# A minibinder against a Chitinophaga PRC-barrel protein

The starting design was a 65-residue minibinder that lay across two patches of a PRC-barrel domain-containing protein from Chitinophaga. All structures, and the effects of all edits, were computed rather than measured.

Target: MSITETNRLEELSGSNFEIVDGQPDIRHWEVEDLQGHKLGKIDDLLFNPASRRVRYLVINLKGNRLGLTERKVLFPIGVAILHEKNDTVLLPEVTTIQISTLPFYEKGVIVTPETEQDIRNVFVSPDNHLSDGDFYNHDQFNQERFYGPRYPRDNRL

Starting binder: SFSMDDFRKGKPVIIIRGDIEYYWVPIPGTNRVILKTYNKKTKEWKEDEYIIPPLQFKLKGEPNQ

Co-folded model of the target and the binder:
């Protein structure tokens, strides 16, 4: 049994990495649900250095008015969309119950595969038959399958 | 209800929360989505544009690739 298993996820803050030019650095952005309830702010991003893609948002729930414990939690990147105009992260299908069941995160804690499975289970409903691999694939929104083979631009107002 | 599978396939996704209906309409060929909202009480539509992550990282000082 190896005790040298490496942490496959790193925090962006303090790392040798930065977000590629032309993509927003969403740290410190407000986080809201569809109804406009403030859930907290983006504290950091957890990413896989090998793939160079975000896996989780670290959200600090401080200042929420929903009765949620004011600790940090991990949200899969695939449940979020970004409102660049207002510097806001929207979680369109996230409920207070789901948030309350997420494990707490602290800086420097190794995120184990078991923890990742627990997080995935929060967002996969019993009525949803998608495999867990499809939902949390490192590129859940494979743009070639969803938008085509290249990174296009929006040419209309 | 929201479906990540429909969203990934570019199908409009409809969410209803009280008097507000939300329609997520992907913009083909982009990483953008239009959120259209309908308020059933006021009978008004609004729309706004959102970006679908993924966000990508590079080593500091490295050109985009």
């Amino acid at each position: 049994m190896s005790i040298t298993e490496t942490n496959r996820l790193e925090e962006l803050s303090g790392s040798n990495f930065e977000i590629v030019d032309g993509q927003p650095d969403i740290r410190h952005w407000e986080v809201e649900d569809l109804q406009g309830h403030k859930l907290g702010k983006i504290d950091d991003l957890l990413f896989n250095p090998a793939s160079r893609r975000v896996r989780y948002l670290v959200i600090n729930l401080k200042g929420n008015r929903l009765g949620l414990t004011e600790r940090k939690v991990l949200f899969p990147i695939g449940v979020a969309i970004l409102h660049e105009k207002n510097d806001t992260v929207l979680l369109p299908e996230v409920t207070t119950i789901q948030i309350s069941t997420l494990p707490f995160y602290e800086k420097g804690v190794i995120v184990t595969p078991e923890t990742e499975q627990d997080i995935r289970n929060v967002f996969v409903s019993p009525d949803n038959h998608l495999s867990d691999g499809d939902f949390y694939n490192h590129d859940q929104f494979n743009q070639e399958r969803f938008y085509g083979p290249r990174y296009p631009r929006d040419n209309r107002l | 209800s929201f479906s990540m599978d429909d969203f990934r396939k570019g199908k409009p996704v409809i969410i209803i929360r009280g008097d507000i209906e939300y329609y997520w309409v992907p913009i083909p060929g982009t990483n953008r989505v239009i959120l259209k909202t309908y308020n059933k009480k006021t009978k008004e539509w609004k729309e706004d544009e959102y970006i679908i992550p993924p966000l990508q990282f590079k080593l500091k000082g490295e050109p985009n690739q």

At one patch, the binder's sheet set Ile15, Tyr22, Trp24 and Tyr50 against a largely hydrophobic surface that included target Leu34, Ile81, Leu90 and Pro92. At the other, binder Gln56 through Lys60 made backbone hydrogen bonds along target Asn16, Glu18 and Val20, while binder Phe57 sat among target Leu12, Phe17, Ile19, Leu45, Phe47 and Val54. This design was the first running best, and each round edited the running best of the time.

Round 1. Changing asparagine 31 to tyrosine and lysine 60 to tyrosine yielded a binder predicted to grip less firmly than the start. Both sat in loops: Asn31 had grazed target Tyr147, while Lys60 had hydrogen-bonded to target Ser15 and Asn16 and lain against Phe17 and Glu18. The variant could not be placed reliably, so neither edit could be singled out. Both were dropped.

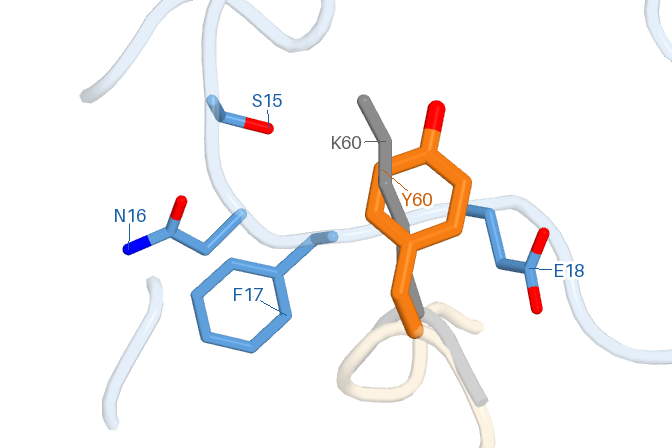
Lysine 60 to tyrosine beside target Ser15 through Glu18, with the old side chain gray, the new one orange and target residues blue. Each close-up shows one of several predicted models, with close polar atoms joined by dashes; only those that persist from model to model count as bonds in the text.

Round 2. With glutamine 56 changed to glutamate, the predicted interface became neither stronger nor weaker. The pose shifted, but this strand position kept its hydrogen bonds to target Val20 and Gln23, suggesting that a similarly shaped acid could do the same job. Glutamine stayed.

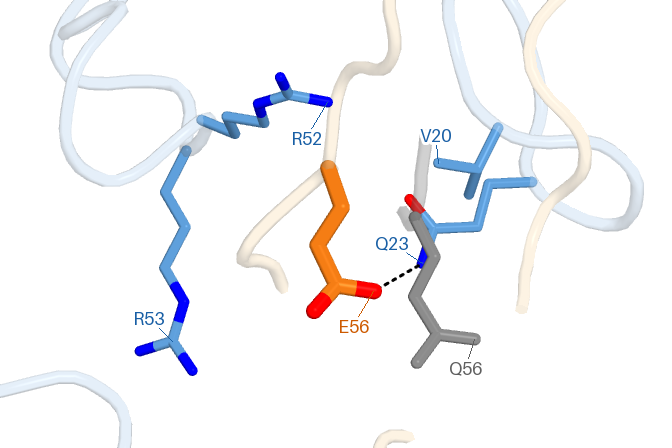
Glutamine 56 to glutamate, with target Val20, Gln23, Arg52 and Arg53.

Round 3. Changing tryptophan 24 to phenylalanine left a far stronger predicted binder. From the second strand, tryptophan had reached target Leu34, Ile81, Leu90 and Pro92, whereas phenylalanine met only Ile81 and Pro92. The binder resettled, bringing its Ile15 against target Pro92, so the smaller ring may have let the sheet seat better. This became the running best.

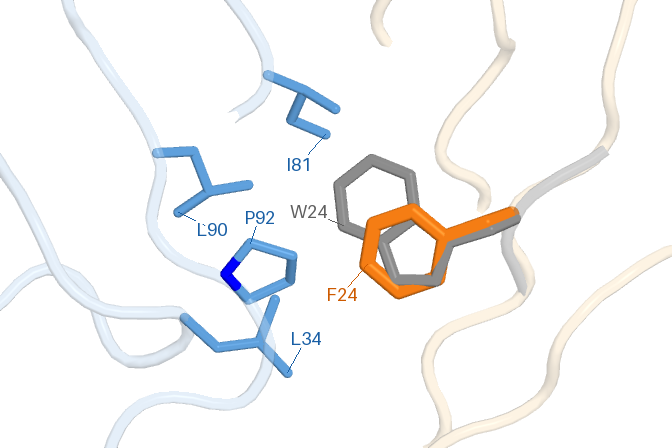
Tryptophan 24 to phenylalanine, with target Leu34, Ile81, Leu90 and Pro92.

Round 4. The threonine 30 to tyrosine variant was set against the running best, and its computed binding was far inferior. This loop threonine had made no lasting target contact, and the variant's placement was uncertain, so contacts did not explain the loss. The edit was dropped.

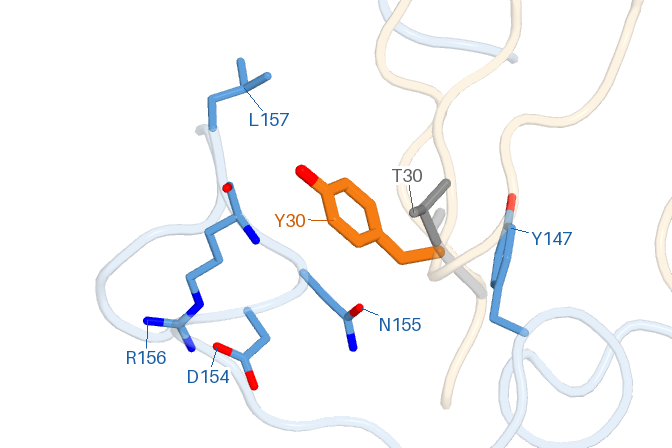
Threonine 30 to tyrosine, laid onto the earlier pose, with target Tyr147 and Asp154 through Leu157.

Round 5. The proline 54 to aspartate variant's affinity was estimated to be higher than that of the running best. The loop proline had only brushed target Gln23 and Gln143; aspartate made a backbone hydrogen bond to Gln23 and a salt bridge with target Arg53. As the pose moved, binder Leu55 paired its backbone with target Val54 and binder Phe7 met target Ile81, though binder Phe57 lost its packing against target Arg52. Proline restricts the backbone and lacks an amide hydrogen, so replacing it may have freed the loop to bond. The edit was carried forward.

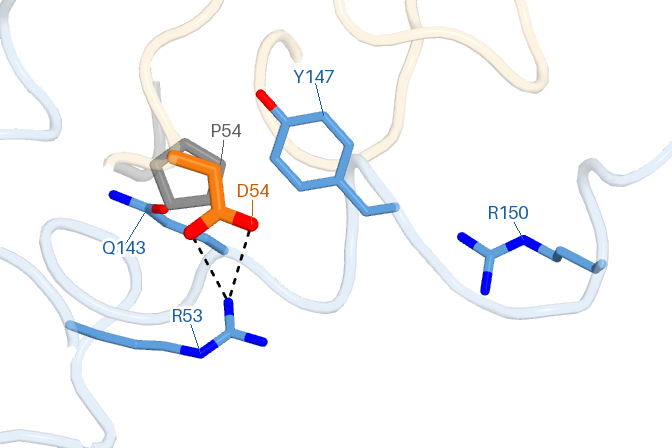
Proline 54 to aspartate, with target Arg53, Gln143, Tyr147 and Arg150.

Round 6. For the phenylalanine 57 to isoleucine variant, the modelled interface bound no differently. The smaller strand residue lost target Leu12, Leu45, Arg53 and Val54, but still met Phe17, Ile19 and Phe47 and kept its backbone bond to Arg52. New contacts, binder Val33 with target Ile81 and binder Leu55 with target Ile77, may have compensated. Phenylalanine stayed.

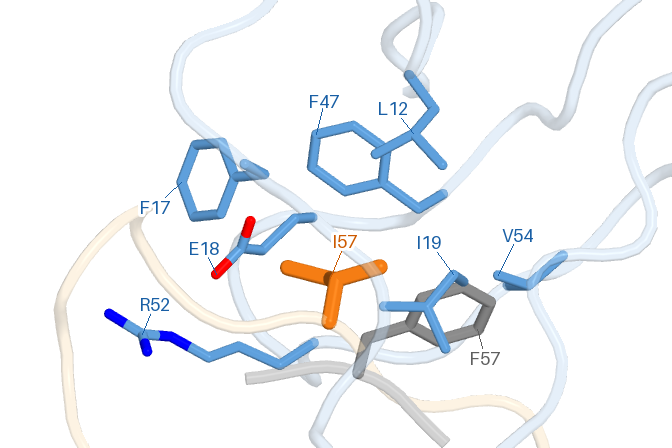
Phenylalanine 57 to isoleucine, with target Leu12, Phe17, Ile19, Phe47 and Val54.

Round 7. Changing aspartate 54 to leucine gave a binder expected to grip about as firmly. The salt bridge to target Arg53 disappeared, while the backbone bond to target Gln23 survived and nearby binder residues gained contacts. This suggested that round 5 owed more to removing proline than to adding charge. Aspartate was retained.

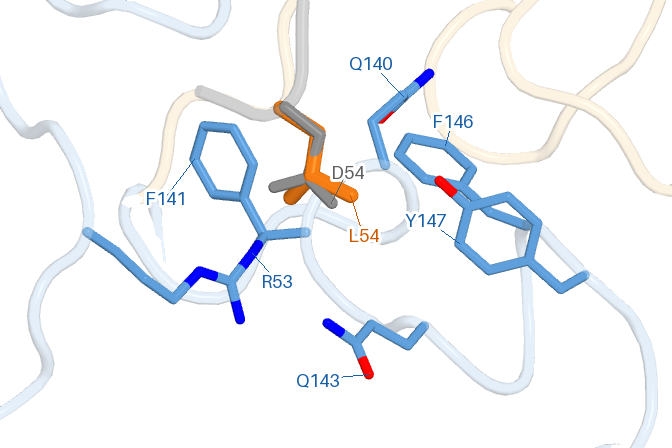
Aspartate 54 to leucine, with target Arg53, Gln143, Phe146 and Tyr147.

Round 8. Under the glutamate 62 to aspartate edit, the interface's predicted strength held about level. The shorter loop side chain lost the salt bridge to target Arg52, and binder Asn64 let go of target Val20 and Asp21. These tail contacts apparently mattered little. The running best stood.

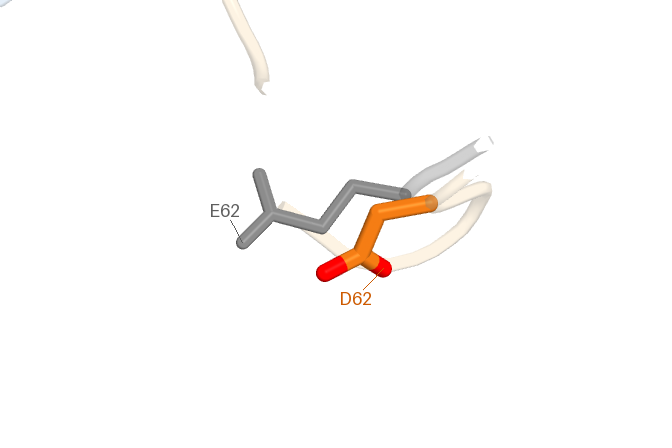
Glutamate 62 to aspartate, with the old binder laid onto the new pose.

Round 9. Changing tyrosine 22 to glutamate and glutamate 49 to methionine left a far weaker predicted binder. Of these strand positions, 22 nearly lost target Leu34, while 49 only skimmed target Leu82 and His83 before and after. Among other rearrangements, binder Phe24 slid from target Pro92 to Leu90. Trading an aromatic ring for a charge beside leucine was a plausible cause, but the edits were not separated. Both were dropped.

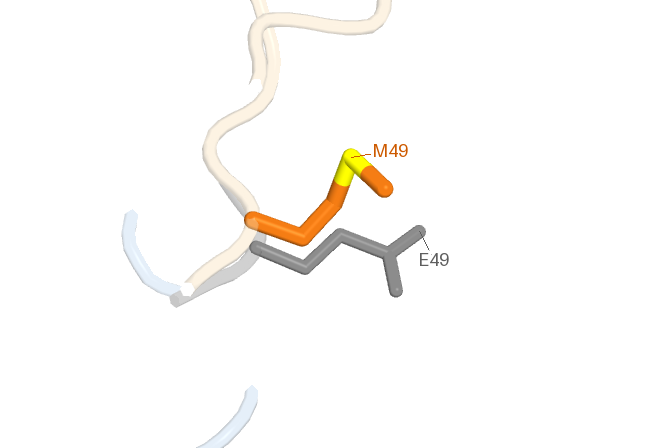
Glutamate 49 to methionine on the binder.

Round 10. The variant with arginine 8 to lysine and phenylalanine 57 to isoleucine was compared with the running best, and its computed binding was indistinguishable. Helix position 8 lost only glancing contacts with target Gly78, Phe141 and Phe146. Isoleucine repeated its contacts from round 6, again suggesting that a smaller hydrophobe sufficed. Neither edit was kept.

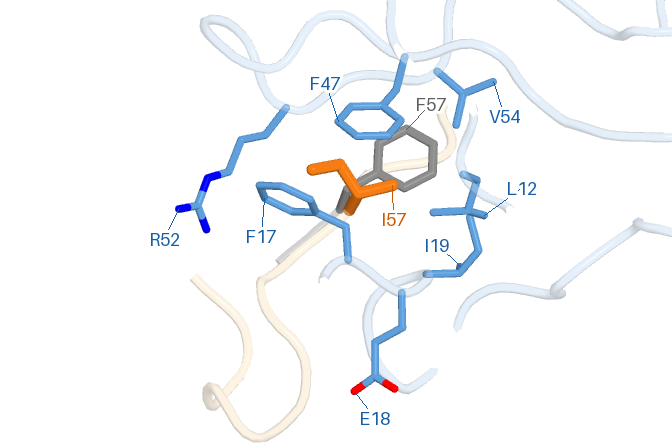
Phenylalanine 57 to isoleucine, overlaid in the new pose, with target Phe17, Ile19, Phe47 and Arg52.

Round 11. The lysine 60 to asparagine variant's affinity was estimated to be close to that of the running best. Asparagine gave up target Ser15 and Glu18, but kept the backbone pairing with target Asn16 and added a side-chain bond to that backbone. The lysine's charge seemed dispensable, though the edit was not adopted.

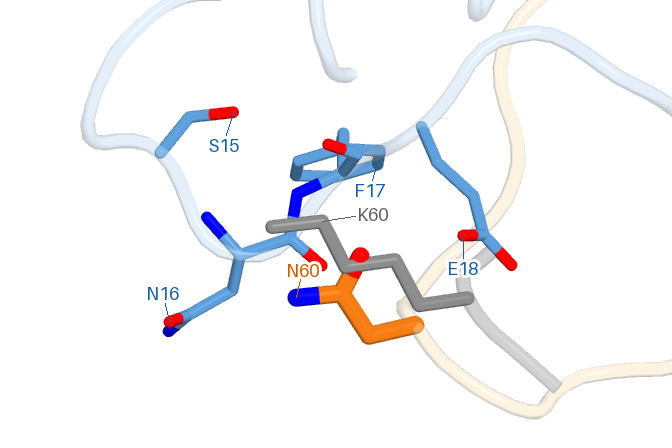
Lysine 60 to asparagine, with target Ser15 through Glu18.

Round 12. For the lysine 9 to asparagine variant, the modelled interface bound much as before. This helix lysine had scarcely reached target Arg150, and asparagine made no stable contact, so there was probably little to lose. Lysine stayed.

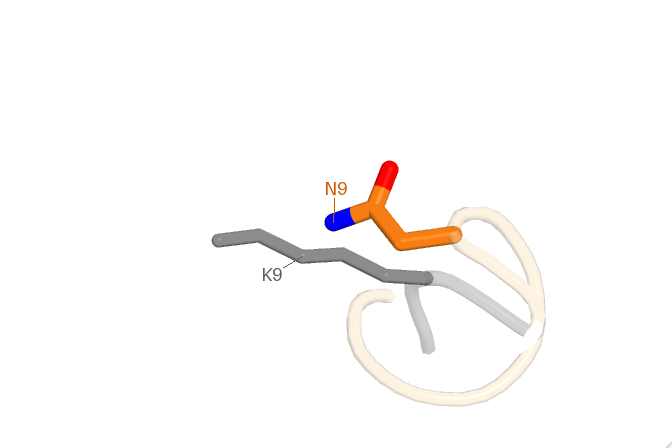
Lysine 9 to asparagine, with the old binder laid onto the new pose.

Round 13. Changing isoleucine 51 to serine yielded a binder predicted to hold the target about as firmly. This strand position kept its backbone bond to target Leu82 and exchanged packing against target Glu84 for a hydrogen bond, apparently an even trade. The running best was unchanged.

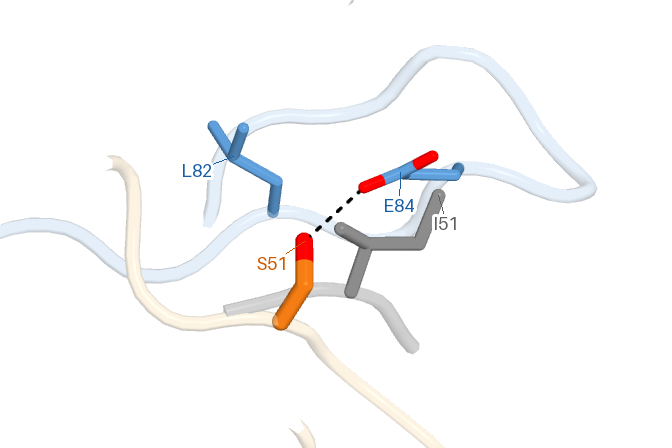
Isoleucine 51 to serine, with target Leu82 and Glu84.

Round 14. With phenylalanine 7 changed to leucine and isoleucine 51 to threonine, the predicted interface became stronger. Helix position 7 lost its contacts with target Ile81 and Phe146, and binder Arg17 lost a salt bridge to target Glu93. Threonine bonded to target Leu82 and Glu84 as serine had, so those bonds alone did not explain the gain. Its branched shape suits strands and may have helped, but neither edit was tested alone. Both were carried forward.

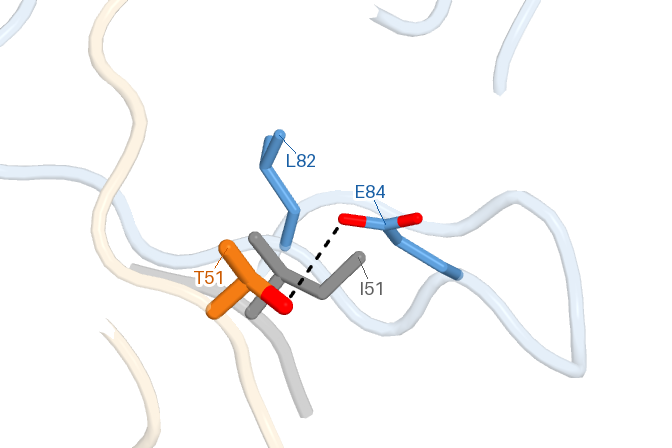
Isoleucine 51 to threonine, with target Leu82 and Glu84.

Round 15. Changing isoleucine 14 to valine and isoleucine 16 to threonine left an about equally good predicted binder. On the first strand, valine kept target Phe146 but lost Phe141, while threonine gave up faint contacts with target Asn137 and Arg145. Binder Trp45 now leaned on Arg145, perhaps offsetting this. Neither edit was kept.

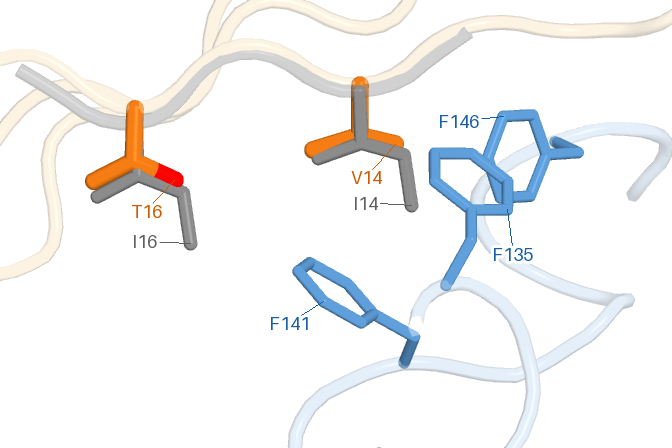
Isoleucine 14 to valine and isoleucine 16 to threonine, overlaid in the new pose, with target Phe135, Phe141 and Phe146.

Round 16. Set against the running best, the leucine 59 to phenylalanine variant showed comparable computed binding. The larger strand residue still rested on target Asn16 and Phe17 and also reached Arg52, without evident benefit. Leucine stayed.

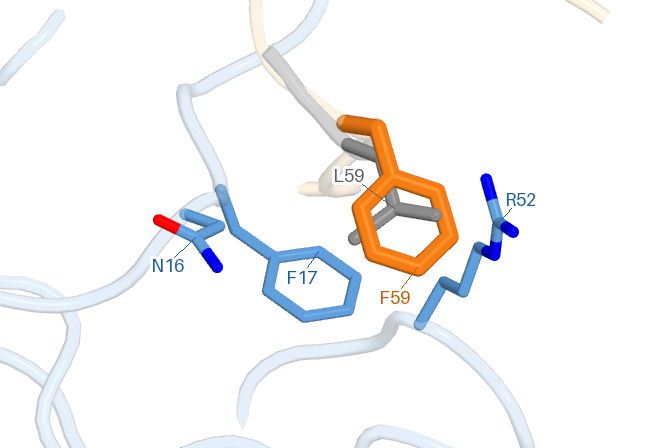
Leucine 59 to phenylalanine, overlaid in the new pose, with target Asn16, Phe17 and Arg52.

The best design overall came from round 14 and carried Leu7, Phe24, Thr51 and Asp54. It was predicted to bind far better than the start, with a confidently modelled interface.

Final binder: SFSMDDLRKGKPVIIIRGDIEYYFVPIPGTNRVILKTYNKKTKEWKEDEYTIPDLQFKLKGEPNQ

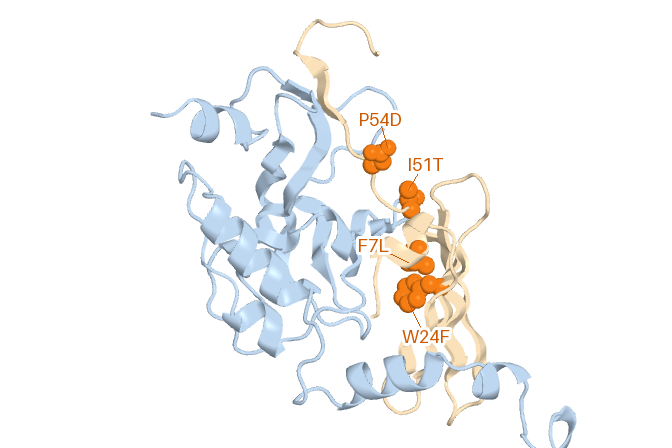
The final complex, with the target pale blue, the binder pale orange and side chains that differ from the start as orange spheres.

The predictions favored a binder that covered both patches. Against target Leu34, Ile81 and Pro92, they favored a hydrophobic sheet face with binder Tyr22, Tyr50 and, most clearly, phenylalanine rather than tryptophan at 24. Binder Thr51, facing target Glu84, was favored together with Leu7. At binder position 54, backbone hydrogen bonding seemed to count for more than charge. Binder residues 55 through 60 held the other patch through backbone bonds and a hydrophobe at 57, either phenylalanine or isoleucine. The choices predicted to be worth avoiding were proline at 54, tyrosine at 30, tyrosines at 31 and 60 together, and glutamate at 22 combined with methionine at 49.